User: The target is the GreA/GreB C-terminal domain-containing protein from Alteromonadales, named for a family of transcription elongation factors.

Target sequence: MILSKEQLLTSLLAEIEKSLEIATRAANDAKDLATHEQSKPETQYDTVGLEASYLAHGQSQRVAELKLALLQWQKLRGVLIDQHKPIEFGSLIQLQNDNGDSSSSISSTNVNNHASWFLLGPAMGGLKLKQNNNLITVITDSSPLGKLLIGKYLDDEITLTLQGKKIDYEIVEIA

Starting minibinder: SDFAEEEARRFKEEASPLLKELRANAGDPEKALKLRKKILQISKDGLEQAKKDGNYVMTGAVLDSLAELPRA

Where is the site?

Advisor: It spans a helical face of the target, including E51, Y54 and R62, and nearby loops and strands around G125 and P144. All structures and binding outcomes here are computed predictions, not measurements. Each design is built on, and compared with, the best so far, called the reference.

User: What does L69G do to the binder?

Advisor: It gives a large predicted loss. L69, in helix 3, packs against target E51, and with glycine no reliable pose emerges. Glycine probably both removes that packing and loosens the helix.

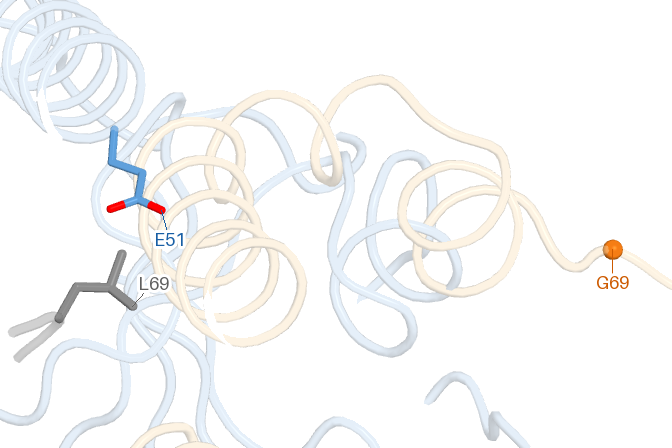
L69G overlaid on the reference pose near target E51, with old side chains gray, new ones orange and target residues blue. Throughout, dashed lines are the polar contacts of just the one model drawn; only those that persist from model to model count as bonds in the text.

User: And L47F/Y56F?

Advisor: This design is expected to be a stronger binder and becomes the reference. In helix 2, L47 packs on target Y54, whereas F47 only grazes Y54, G58 and Q61. In helix 3, F56 gives up tyrosine's hydrogen bond to target S19, keeps the packing on R62, L66 and M124 and the backbone bond to G125, and adds a backbone hydrogen bond to R62. Binder K37, V57 and T59 also gain contacts, with target T47, G125 and R62 respectively. Neither mutation can be credited alone.

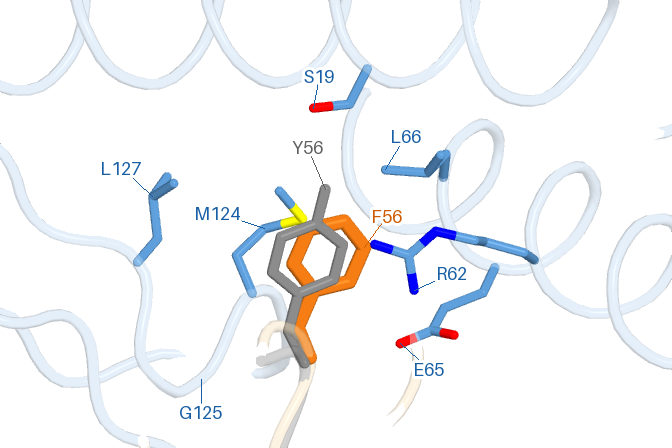
Y56F among target S19, R62, L66, M124 and G125.

User: How about K44E/F47S?

Advisor: A much weaker binder is expected, with no dependable pose. Binder K44 lies against target Y54, with F47 lightly touching nearby. Reversing one charge and removing the ring may strip nonpolar cover from this patch, though either could be responsible.

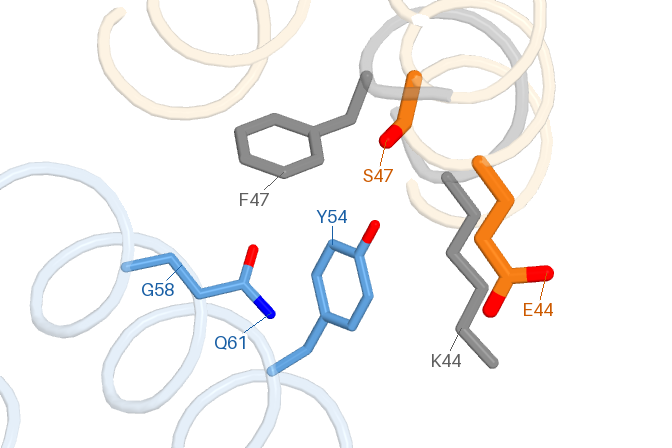
K44E/F47S overlaid on the reference pose beside target Y54, G58 and Q61.

User: What happens with A4G/L33H?

Advisor: The pair brings a predicted loss. In helix 1, A4 packs on target G126, which glycine hardly reaches. In helix 2, histidine trades L33's packing on target T47 for packing and a backbone hydrogen bond with Y45. Binder R10 also stops packing on target Q163, and K37 on T47. The new bond apparently does not compensate.

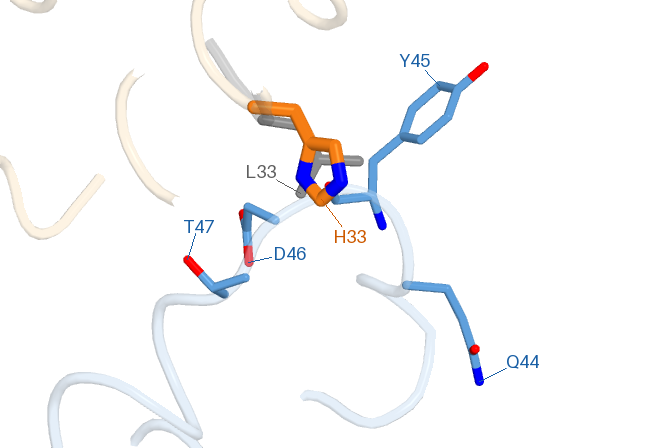
L33H near target Y45 and T47.

User: What about P70V?

Advisor: That is a predicted gain, and it is carried into the reference. P70, near the end of helix 3, has no stable target contact, while valine packs on target L33, E51 and A52. Binder A67 picks up target L55 as L63 leaves it, and R71 leaves target L33. Valine plausibly fills a largely nonpolar patch, and it restores the backbone NH that proline lacks.

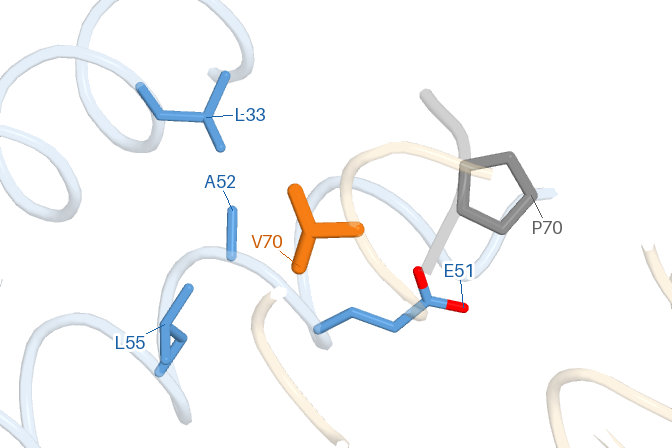
P70V, with the old binder overlaid on the new pose, by target L33, E51, A52 and L55.

User: How does F56R/V70L fare?

Advisor: It is expected to bind far more weakly. Arginine keeps only target M124 among F56's partners, perhaps because its charge is unwelcome beside target R62. L70 retains valine's contacts and adds target L55, which L63 also regains, but binder D2 loses its salt bridge to K128 and F3 leaves P144 and L162. The contacts cast suspicion on arginine without isolating it.

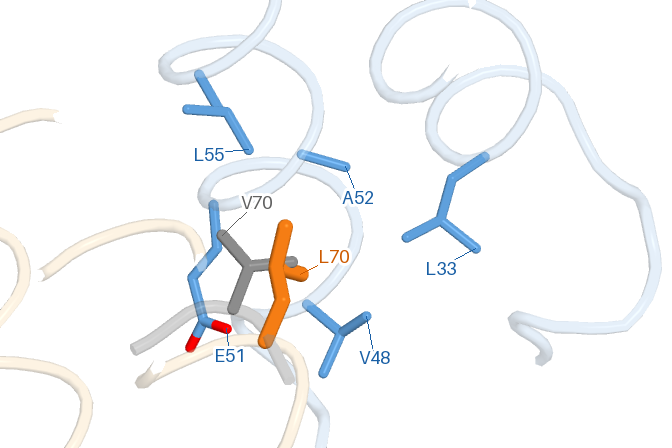
V70L against target L33, V48, E51, A52 and L55.

User: And L40E?

Advisor: The predicted loss is large, and no pose is trustworthy. L40, in helix 2, packs on target E51, so glutamate likely replaces a nonpolar contact with repulsion between like charges.

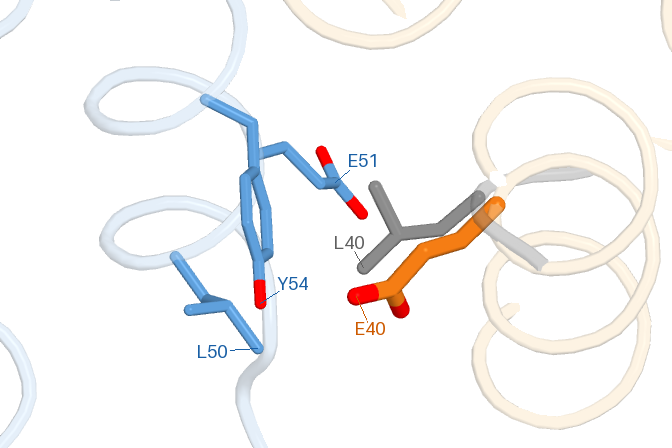
L40E overlaid on the reference pose near target L50, E51 and Y54.

User: What does F56I do?

Advisor: Predicted binding is about unchanged, so F56 stays. Isoleucine leaves target R62 and L66 but packs on M124 and L127 and keeps the backbone bond to G125. Binder G54 also bonds to G125 and F47 packs on Q61, while T59 loses its bond to R62. These shifts seem to balance, suggesting that a ring is optional here.

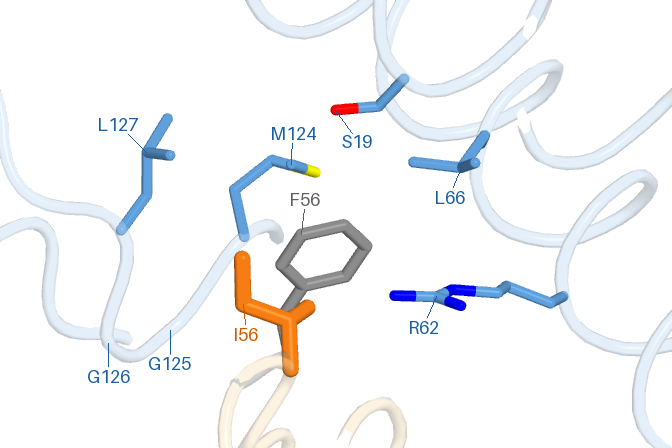
F56I among target R62, L66, M124, G125 and L127.

User: What about L63N?

Advisor: This design is expected to be a much weaker binder. L63, in helix 3, packs on target G58, Q59 and R62. Asparagine keeps the first two and hydrogen-bonds to the G58 backbone, but loses R62. Glycine leaves a flat surface on the target helix, which probably suits a hydrophobic side chain better than an amide that must shed water.

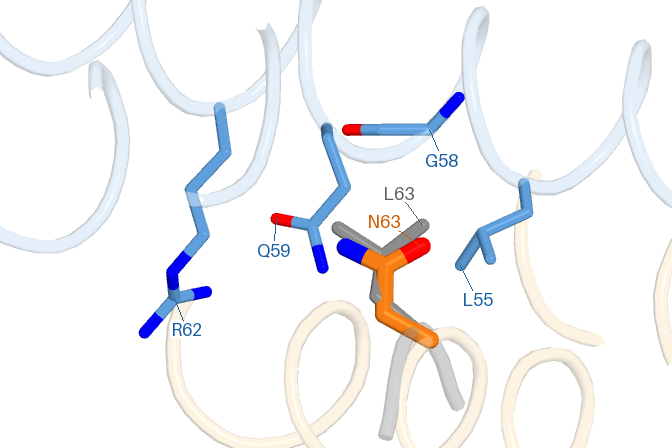
L63N facing target L55, G58, Q59 and R62.

User: And F3Y/L33Y?

Advisor: No real change is predicted, and neither is kept. Y3 packs on target P144 and L162 as F3 does. Y33 preserves leucine's contact with target T47 and adds Y45. Binder E30 also meets Y45, and E7 hydrogen-bonds to Q163, but the extra contacts bring no evident benefit.

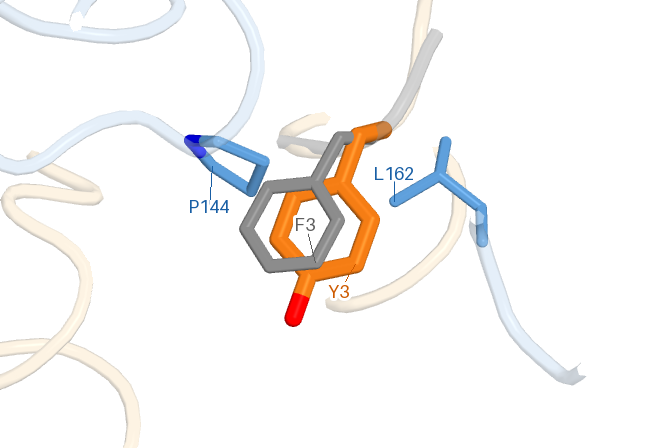
F3Y against target P144 and L162.

User: How does E5D/F56H compare?

Advisor: It is predicted to be level with the reference, which stands. In helix 1, the shorter D5 keeps E5's salt bridge to target K128 without the packing. H56 behaves like isoleucine, exchanging target R62 and L66 for L127 while holding M124 and G125. Binder T59 now packs on R62 instead of bonding to it, and A67 leaves L55. Position 56 thus appears to tolerate some polarity.

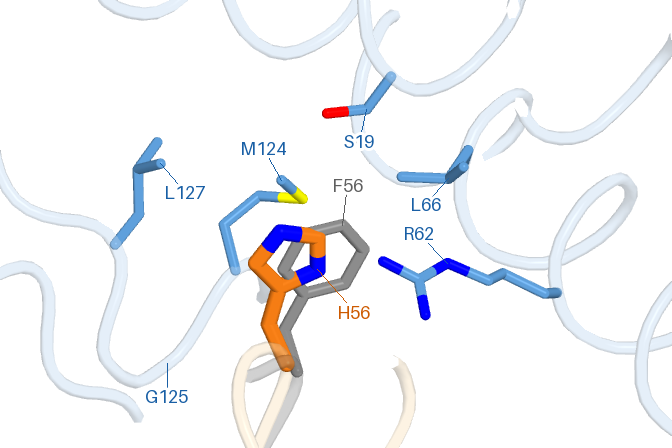
F56H among target R62, L66, M124, G125 and L127.

User: What comes of F47Q/F56Y?

Advisor: A large predicted loss, with a shifted pose. F47 skims target G58 and Q61, and glutamine skims L55, G58 and Q59. Y56 still packs on and hydrogen-bonds to R62 and packs on L66 and M124, but lacks the backbone bond to G125. Binder V70 also loses target A52. Tyrosine makes that G125 bond in the starting design, so the polar residue at 47 may contribute.

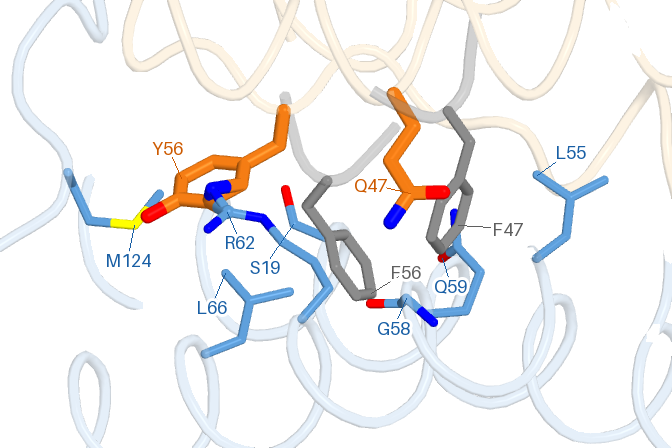
F47Q/F56Y, with the old binder overlaid on the new pose, near target G58, Q59, R62, L66 and M124.

User: And E5R/A67I?

Advisor: Expect a much weaker binder, in a different pose. Arginine loses E5's salt bridge and packing with target K128 and finds no lasting partner. In helix 3, A67 rests on target L55, whereas I67 ends up on K31. Charge repulsion, crowding or both could explain the move.

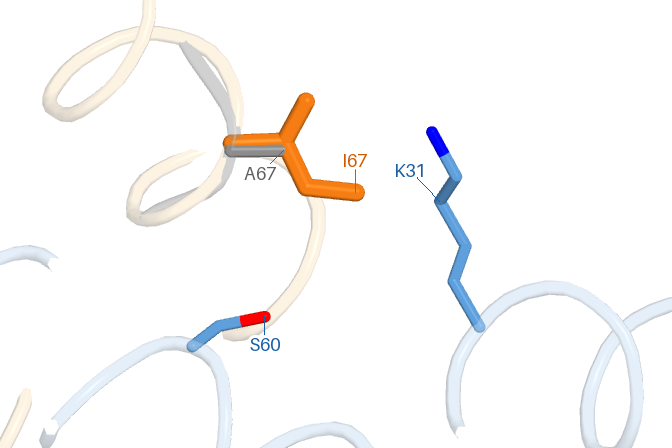
A67I, with the old binder overlaid on the new pose, near target K31 and S60.

User: What does K52H change?

Advisor: Little in predicted binding, so it is not kept. At this helix 2 position, lysine and histidine alike merely brush target S142.

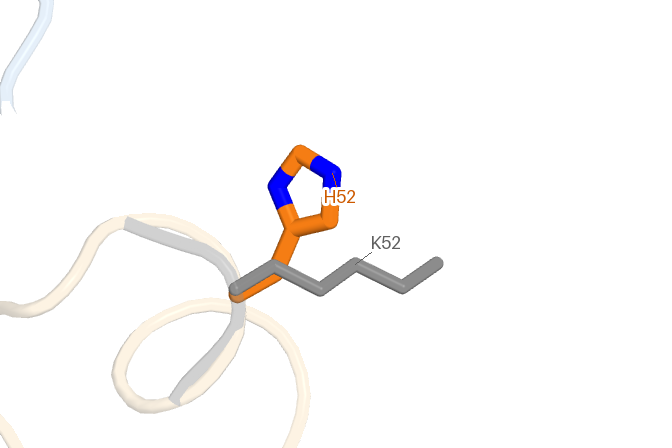
K52H, with no target residue close enough to draw.

User: How about D53R/N55R?

Advisor: The result is a large predicted loss and a different pose. D53, in helix 2, lightly touches target T140, S142 and S143, and N55, in the following loop, grazes G125. Neither arginine holds a contact. Such faint contacts do not explain the size of the loss, though the mutations might disturb the turn into helix 3.

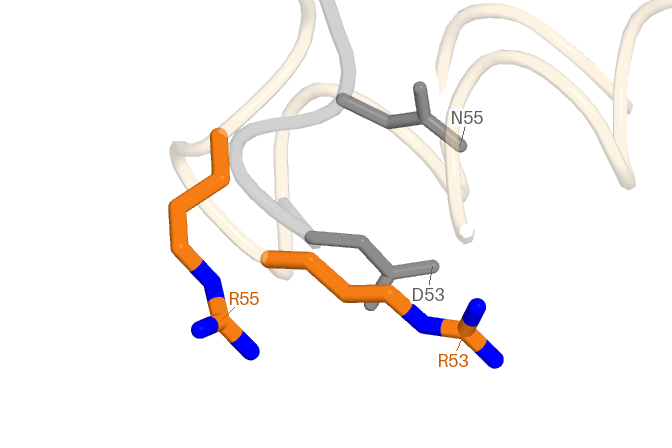
D53R/N55R, with the old binder overlaid on the new pose and no target residue close enough to draw.

User: And E14R?

Advisor: Binding is expected to stay much the same, and E14 remains. Neither side chain at this helix 1 position engages the target steadily, which probably makes the charge reversal harmless.

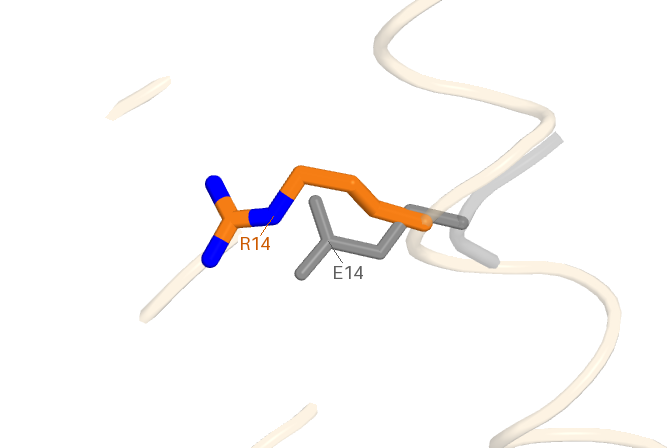
E14R, with no target residue close enough to draw.

User: What about D2E/F47I?

Advisor: The prediction is essentially a tie, leaving the reference in place. In the N-terminal loop, E2 keeps D2's salt bridge to target K128. I47 grazes target Y54 instead of G58 and Q61. Both mutations preserve the side chain's chemical character.

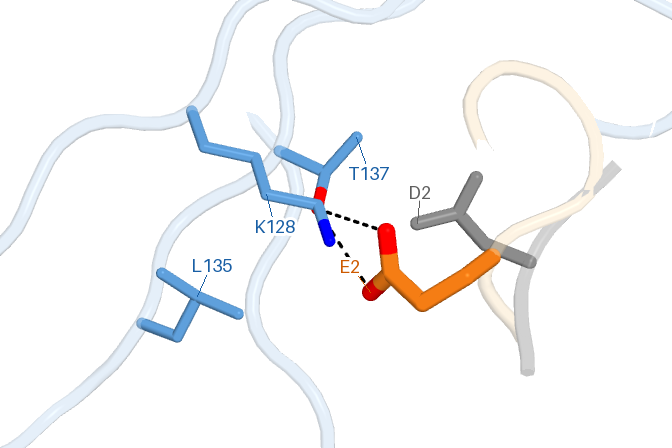
D2E near target K128, L135 and T137.

User: Which design is best overall?

Advisor: The one carrying L47F/Y56F/P70V, which is expected to be a much stronger binder than the start and has a confidently predicted interface.

Final sequence: SDFAEEEARRFKEEASPLLKELRANAGDPEKALKLRKKILQISKDGFEQAKKDGNFVMTGAVLDSLAELVRA

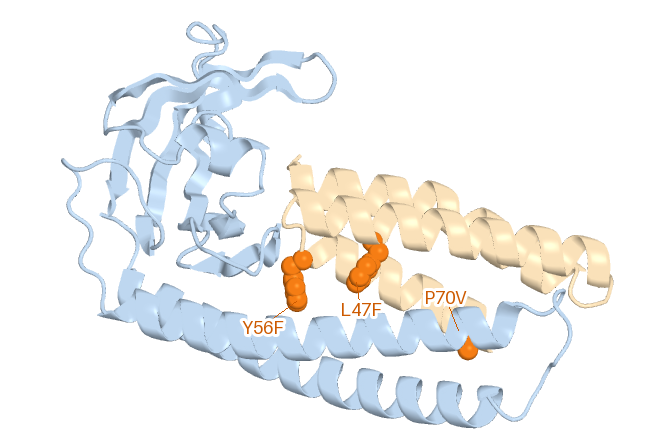
The final complex, with the target pale blue, the binder pale orange and side chains that differ from the start as orange spheres.

User: So what does this target want from a binder?

Advisor: The predictions favor nonpolar packing along the target's helical face: binder L40 and L69 on E51, L63 on G58, Q59 and R62, and V70 on L33, E51 and A52. At binder 56, phenylalanine, isoleucine and histidine fare alike, each packing on target M124 with a backbone bond to G125. Evidence from paired mutations also favors acidic residues at binder 2 and 5 for target K128, an aromatic at 3 for P144 and L162, a hydrophobic residue at 47, and keeping K44 against Y54.

The clearest things to avoid are glutamate at binder 40, asparagine at 63, glycine at 69 and proline at 70. Arginine at 5, 53, 55 or 56, glutamate at 44, serine or glutamine at 47 and isoleucine at 67 are suspect, though each accompanies a large predicted loss only as part of a pair.